Target: DUF2958 domain-containing protein from Flavobacteriaceae, possibly a single domain of it: MKLINDELTKRFKEVGRQNKNPLVIAKFFDPAGSATWYATEYDGETNICFGYVTGLAFDEWGSFSITELEAIKRPFGLTIERDIHFKEIPFNTLMNTNF

Starting nanobody, numbered sequentially: QVQLVESGGGLVQAGGSLRLSCAASGRTSDIDVIGWFRQAPGKEREIVGAIYLLFDRPYYADSVRGRVTISRDYAQNTVYLQMNSLKPEDTAVYYCAARTKVFAGSIRDPSNYDYWGQGTQVTVSS

Computed backbone of the complex, before any changes:
């Protein structure tokens, strides 16, 4: 699945660089596991996001490659997916509703 | 194919400040993270802080939060660790390290770093 479309690329560009309590613009998840990627910034030249990652060894901020996420193969032909129902939300607000 | 050289270590009195430098050379465009680690005698290496170079986003370990700042000189390919309010407990060899693989796990884990400097001694006297 293509995780970042032209509309998202435009939206990441409009929001730009963020600071405290950043807007979470997109959510990607592993449908066969617990990993979730909450993206706040995106660099279109490298296809790399900055965001908050949960459901791996640590819940932490970091860089992650969209190219690498799109290449992940899971059981039964599953791949990493974009949550198409996700609405932009400030990170601290997201934390209060999910953490 | 990345070389890292630390400098700026030395002896300082408690309450003092010190700025460490990490000069990077070689294939520096492949670096995702520059991390600062320290190792006191008889202890394991622990992260002090790091910076995600593409996004200019720093991370600081809880043990030093509020006392250190990471900054960069893009022209010289150098990352700085400014340490203030130094304590005898900060005495250690300080290393800079480079991670070249995005999606390689936690920035806290030394095994996720591909290149290491030689280390610079920081000694904080009472």
């Amino acid at each position: 699945m293509k995780l970042i479309n032209d509309e998202l690329t435009k939206r990441f560009k409009e929001v730009g660089r963020q600071n405290k309590n950043p807007l979470v613009i997109a959510k990607f998840f592993d449908p066969a596991g617990s990993a979730t990627w909450y993206a706040t910034e995106y660099d279109g030249e490298t296809n790399i996001c900055f965001g908050y990652v949960t459901g791996l060894a640590f819940d932490e901020w970091g860089s992650f490659s969209i190219t690498e996420l799109e290449a992940i193969k899971r059981p039964f032909g599953l791949t990493i997916e974009r949550d198409i129902h996700f609405k932009e939300i400030p990170f601290n607000t997201l934390m209060n509703t999910n953490f | 194919q990345v070389q890292l050289v630390e400098s700026g270590g030395g002896l300082v009195q408690a309450g003092g400040s010190l700025r460490l430098s990490c000069a990077a050379s070689g294939r520096t465009s492949d670096i995702d993270v520059i991390g600062w680690f320290r190792q006191a005698p008889g202890k394991e290496r622990e992260i002090v802080g790091a910076i995600y170079l593409l996004f200019d986003r720093p991370y600081y370990a809880d043990s030093v939060r509020g006392r250190v700042t990471i900054s960069r000189d893009y022209a010289q390919n150098t990352v700085y660790l400014q340490m203030n309010s130094l304590k005898p407990e900060d005495t250690a060899v300080y290393y800079c390290a480079a991670r070249t693989k995005v999606f390689a796990g936690s920035i806290r884990d030394p095994s996720n770093y591909d290149y290491w400097g030689q280390g610079t001694q920081v000694t904080v006297s009472s």

Nothing here is measured: all structures and effects on binding are computed predictions.

## Candidate 1

What happens to binding when the nanobody's CDR3 carries leucine in place of both Phe103 and Ile107?

Prediction: Binding probably deteriorates.

Phe103 rests against the target's hydrophobic Trp37, Leu69 and Ile72, whereas leucine only grazes target Ser63 and Glu68. Position 107 stays peripheral, so the lost packing is the likelier cause. The starting design remains the incumbent, the best so far.

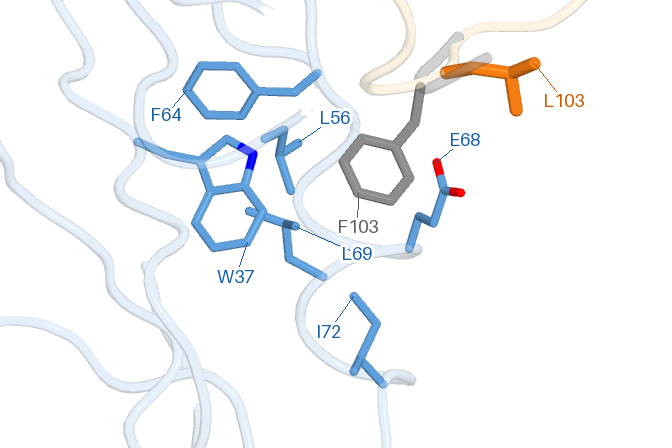
Leucine in place of Phe103 near target Trp37, Leu69 and Ile72, with the old side chain gray, the new orange and target residues blue. Here and below, any dashes link polar atoms that lie close in one sampled model; the text counts only contacts that most of the models share.

## Candidate 2

Would lysine in place of Tyr52 and tryptophan in place of Arg57, both in CDR2, leave binding unaffected?

Prediction: No, binding would drop sharply.

Both original residues lie against target Phe50. Tyr52 also hydrogen-bonds to the target's Trp61 backbone, and Arg57 forms a salt bridge with target Glu41. The variant cannot be placed reliably, so its contacts are unknown.

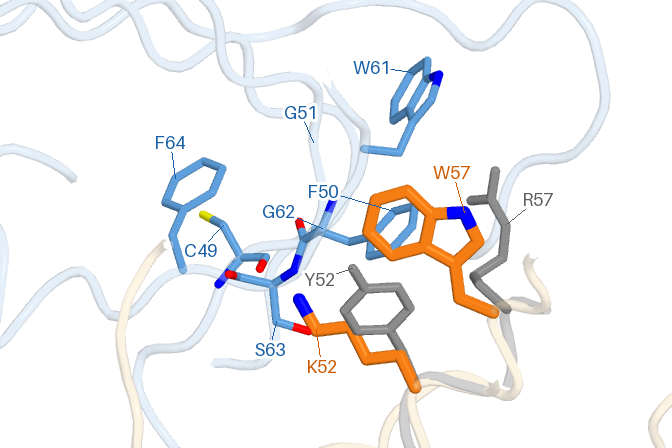
Lysine in place of Tyr52 and tryptophan in place of Arg57, laid onto the earlier pose near target Phe50 and Trp61.

## Candidate 3

How does affinity respond to glycine in place of CDR2's Phe55 and lysine in place of CDR3's Val102?

Prediction: Affinity falls.

Phe55 covers target Glu41, Ile48, Cys49 and Phe50; glycine offers only a backbone hydrogen bond to target Arg17. Lysine loosens valine's contact with the target strand from Ser63 to Ser65. Either loss could matter.

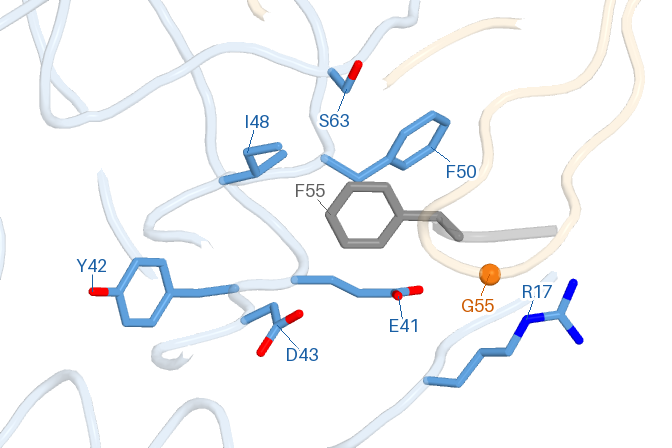
Glycine in place of Phe55, with target Arg17, Glu41, Ile48 and Phe50.

## Candidate 4

Is glutamine in place of Tyr52, with histidine in place of CDR3's Gly105, better, worse or a tie?

Prediction: Much worse.

Glutamine still reaches target Phe50 and Gly62 but gives up Ser63 and the bond to Trp61. Position 105 only skims target Glu60 either way, which suggests the missing aromatic ring is the costlier change.

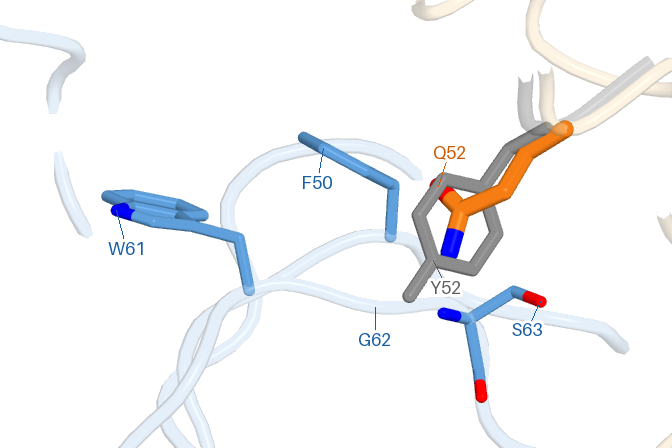
Glutamine in place of Tyr52, with target Phe50, Trp61, Gly62 and Ser63.

## Candidate 5

What follows from isoleucine in place of CDR2's Leu54 and leucine in place of Val102?

Prediction: Binding is essentially unchanged.

Isoleucine keeps target Asp43 and Ile48 and adds Thr46, while the longer Leu102 leaves the target's Ser63 strand. Gain and loss may cancel. The incumbent stays.

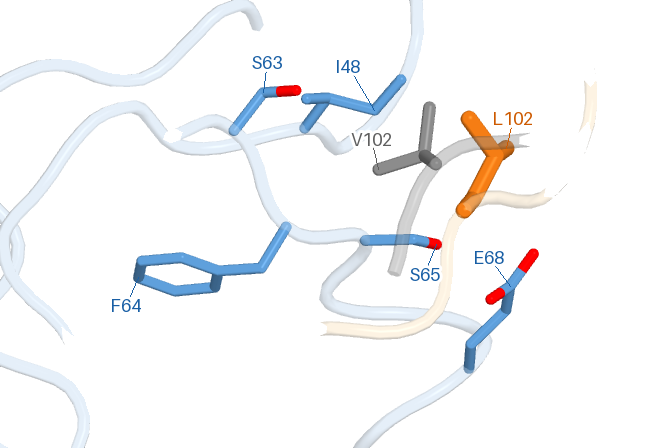
Leucine in place of Val102, with target Ser63, Phe64, Ser65 and Glu68.

## Candidate 6

Do serine in place of Phe55 and leucine in place of Phe103 make this a weaker binder?

Prediction: Yes, far weaker.

No dependable pose emerges. Removing rings from both the target's Phe50 patch and its Trp37 patch at once plausibly leaves too little hydrophobic contact.

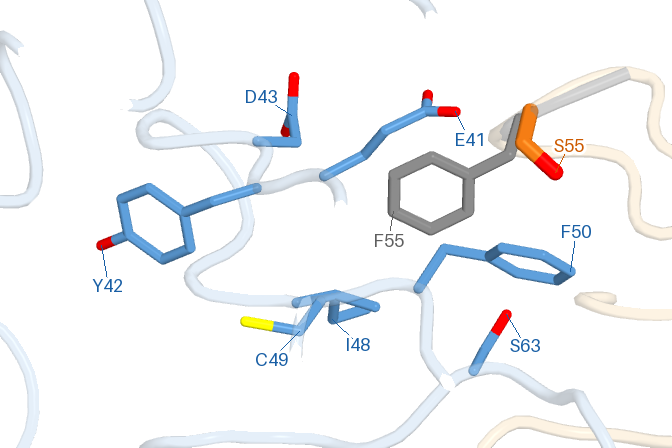
Serine in place of Phe55, laid onto the earlier pose near target Ile48, Cys49 and Phe50.

## Candidate 7

What happens with phenylalanine in place of Tyr52 and leucine in place of Phe103?

Prediction: Binding probably improves.

Phe52 keeps the ring against target Phe50, Gly62 and Ser63, so the lost hydrogen bond looks dispensable. Leu103 now nestles against target Glu68 and Leu69, its backbone bonding to Glu68. The same leucine sat loosely in candidate 1, so its fit seems to depend on context. This pair becomes the incumbent.

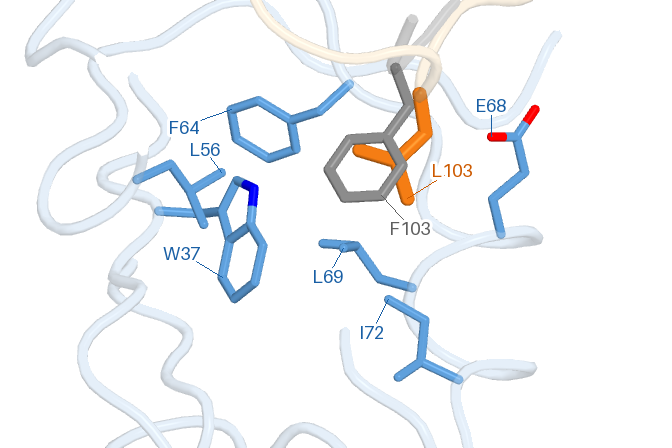
Leucine in place of Phe103, with target Trp37, Glu68 and Leu69.

## Candidate 8

Would leucine in place of Arg57 and valine in place of Leu103 leave binding unaffected?

Prediction: No, binding would drop steeply.

Leu57 still touches target Phe50 but cannot reproduce arginine's salt bridge to Glu41 or hydrogen bond to the Gln18 backbone. The shorter Val103 makes no lasting target contact. Both losses probably hurt.

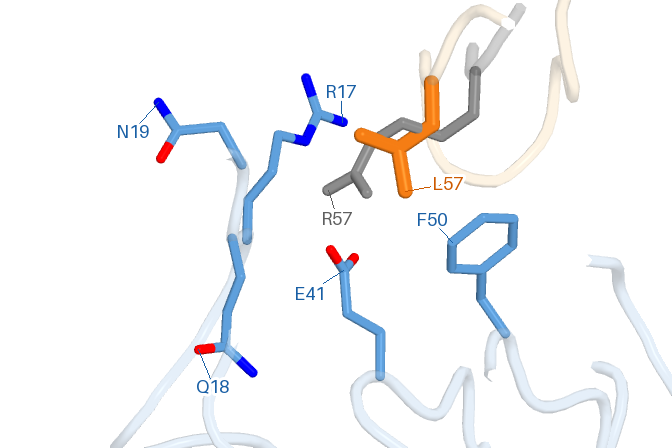
Leucine in place of Arg57, with target Gln18, Glu41 and Phe50.

## Candidate 9

How does affinity respond to glutamate in place of CDR1's Asp32 and tryptophan in place of Leu103?

Prediction: Affinity falls.

The longer glutamate gains a hydrogen bond to target Ser63. Tryptophan trades target Glu68 and Leu69 for Trp37, Leu56 and Phe64. These reasonable-looking contacts do not explain the decline.

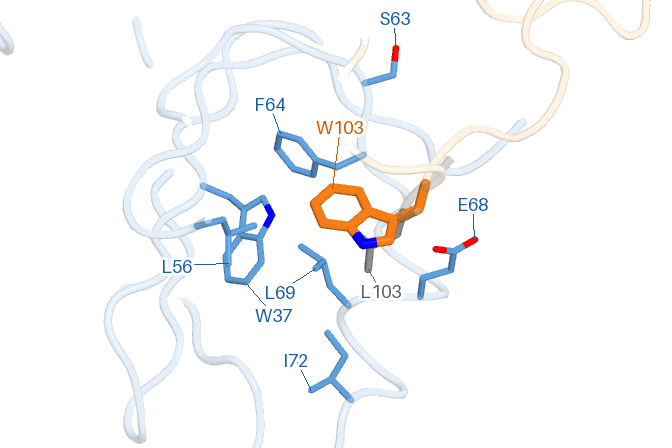
Tryptophan in place of Leu103, with target Trp37, Leu56, Phe64 and Glu68.

## Candidate 10

Is tyrosine in place of CDR3's Arg99, with leucine in place of Val102, better, worse or a tie?

Prediction: Worse.

Position 99 loses its faint contact with target Ser63, and leucine gives up valine's seat on target Ile48 and the Ser63 strand. Since Leu102 also appeared in a tie, it cannot simply take the blame.

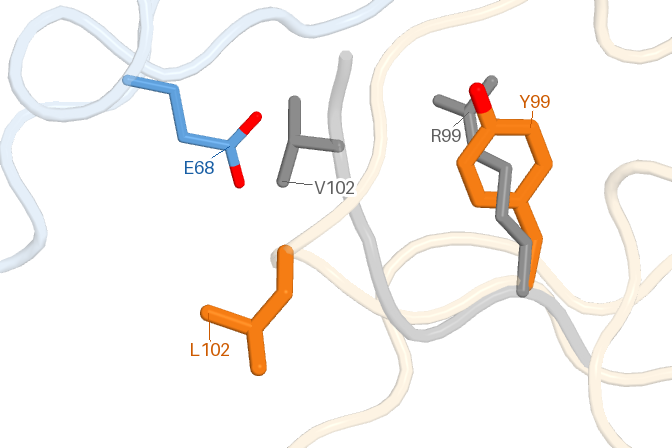
Tyrosine in place of Arg99 and leucine in place of Val102 near target Glu68, with the old binder laid onto the new pose.

## Candidate 11

What follows from asparagine in place of Arg57 and leucine in place of CDR3's Arg108?

Prediction: Binding becomes much weaker.

Asparagine reduces the salt bridge with target Glu41 to a hydrogen bond. Leucine loses both the salt bridge to target Glu60 and contact with Phe58. This acidic surface seems to favor positive partners.

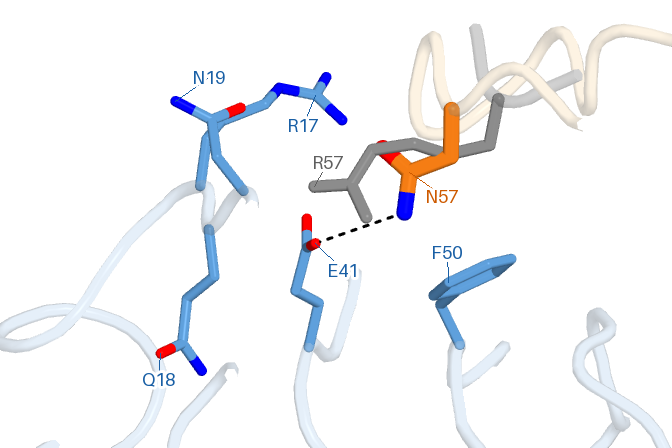
Asparagine in place of Arg57, with target Arg17, Glu41 and Phe50.

## Candidate 12

Do arginine in place of CDR3's Lys101 and proline in place of Val102 weaken binding?

Prediction: No, they strengthen it.

Arginine forms a salt bridge with target Glu68, which lysine only brushed. Proline keeps target Phe64 and Ser65, lets go of Ile48 and Ser63, and may stiffen the loop. Both changes enter the incumbent, with credit unresolved.

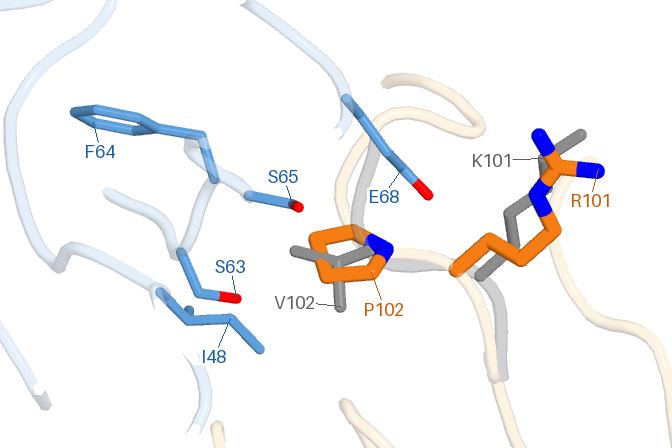
Arginine in place of Lys101 and proline in place of Val102, with target Phe64, Ser65 and Glu68.

## Candidate 13

What happens with phenylalanine in place of Leu103 and lysine in place of Arg108?

Prediction: Binding probably stays level.

Phe103 swaps target Glu68 and Leu69 for Trp37, Leu56 and a backbone bond with Ser63. Lysine loses the salt bridge to target Glu60, but the binder's Ile107 backbone now bonds to that glutamate, perhaps compensating. The incumbent stays.

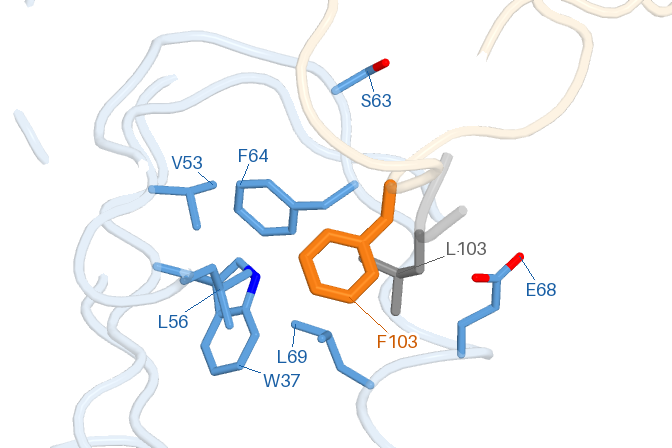
Phenylalanine in place of Leu103, with target Trp37, Leu56, Ser63 and Phe64.

## Candidate 14

Would serine in place of Pro102 and methionine in place of Leu103 leave binding unaffected?

Prediction: No, binding would drop.

Serine loses target Ser65. Methionine keeps leucine's target neighbors but not its backbone bond to Glu68. Both are more flexible than the residues they replace, which may add to the cost.

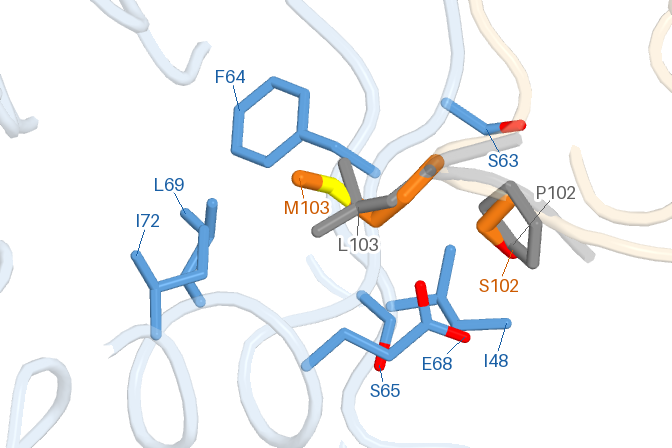
Serine in place of Pro102 and methionine in place of Leu103, with target Phe64, Ser65, Glu68 and Leu69.

## Candidate 15

How does affinity respond to lysine in place of Arg101 and phenylalanine in place of Leu103?

Prediction: Affinity falls.

Phe103 sits as it did in the tied candidate 13, but Lys101 finds no stable partner. Losing the salt bridge to target Glu68 is the likely cost in this arrangement.

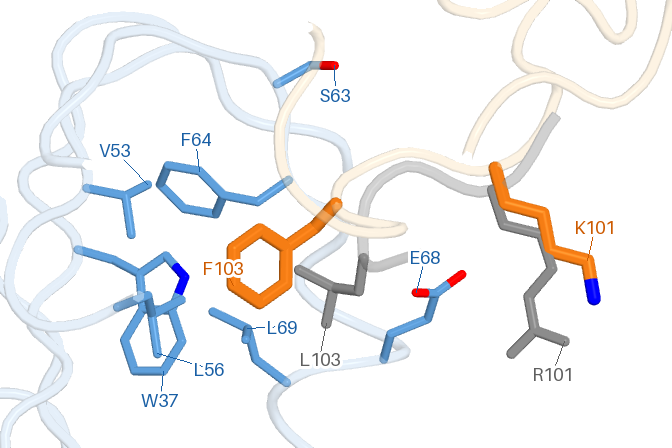
Lysine in place of Arg101 and phenylalanine in place of Leu103, with target Trp37, Phe64 and Glu68.

## Candidate 16

Is lysine in place of Arg101, with proline in place of Leu103, better, worse or a tie?

Prediction: Better.

The loop's contacts shift: Pro103 settles on target Ile48, Ser63, Phe64 and Ser65, Pro102 moves to Glu68, and Lys101 leans on Ile48. Only position 103 differs from candidate 15, so proline makes the difference, perhaps by holding the loop in a shape that needs no Glu68 salt bridge. Both changes are kept.

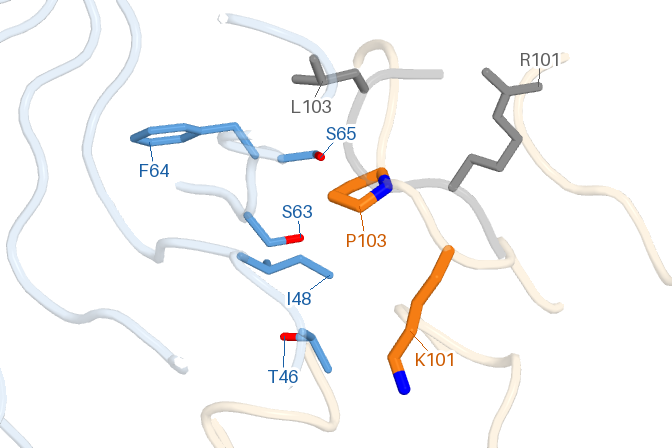
Lysine in place of Arg101 and proline in place of Leu103 near target Ile48 and Ser63 to Ser65, with the old binder laid onto the new pose.

## What the predictions favor

Candidate 16 is the best overall, predicted to bind far better than the start, with a confidently modelled interface. Its net changes are Phe52, Pro102 and Pro103.

Final sequence: QVQLVESGGGLVQAGGSLRLSCAASGRTSDIDVIGWFRQAPGKEREIVGAIFLLFDRPYYADSVRGRVTISRDYAQNTVYLQMNSLKPEDTAVYYCAARTKPPAGSIRDPSNYDYWGQGTQVTVSS

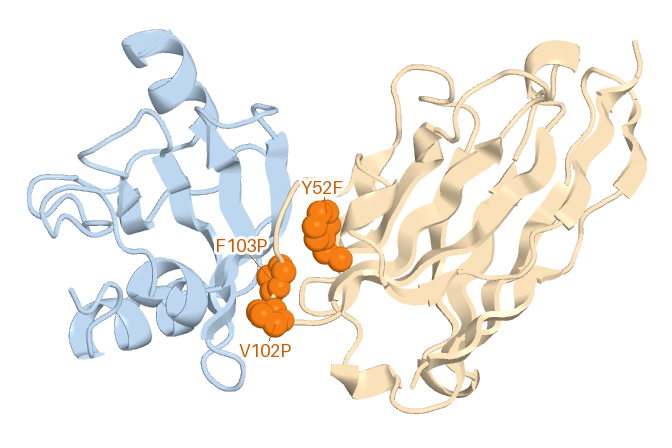
The final complex, with the target pale blue, the binder pale orange and side chains that differ from the start as orange spheres.

The predictions favor a hydrophobic CDR2 over target Ile48 and Phe50, with aromatic rings at binder positions 52 and 55 and an aliphatic side chain at 54. In CDR3 they favor consecutive prolines at 102 and 103, against target Glu68 and the Ser63 strand. The binder's Asp32 and Arg99 add hydrogen bonds to target Ser63, while its Ser106 and Arg108 engage target Phe58 and Glu60.

Arginine is the safest choice at binder position 57. Every candidate replacing it fares far worse in prediction, although the final model retains only its contact with target Phe50.

Avoid polar or tiny replacements for the CDR2 rings, stripping the charge from 57 or 108, and assuming that more bulk at 103 helps. Because the changes come in pairs, most of these single-position preferences remain inferences.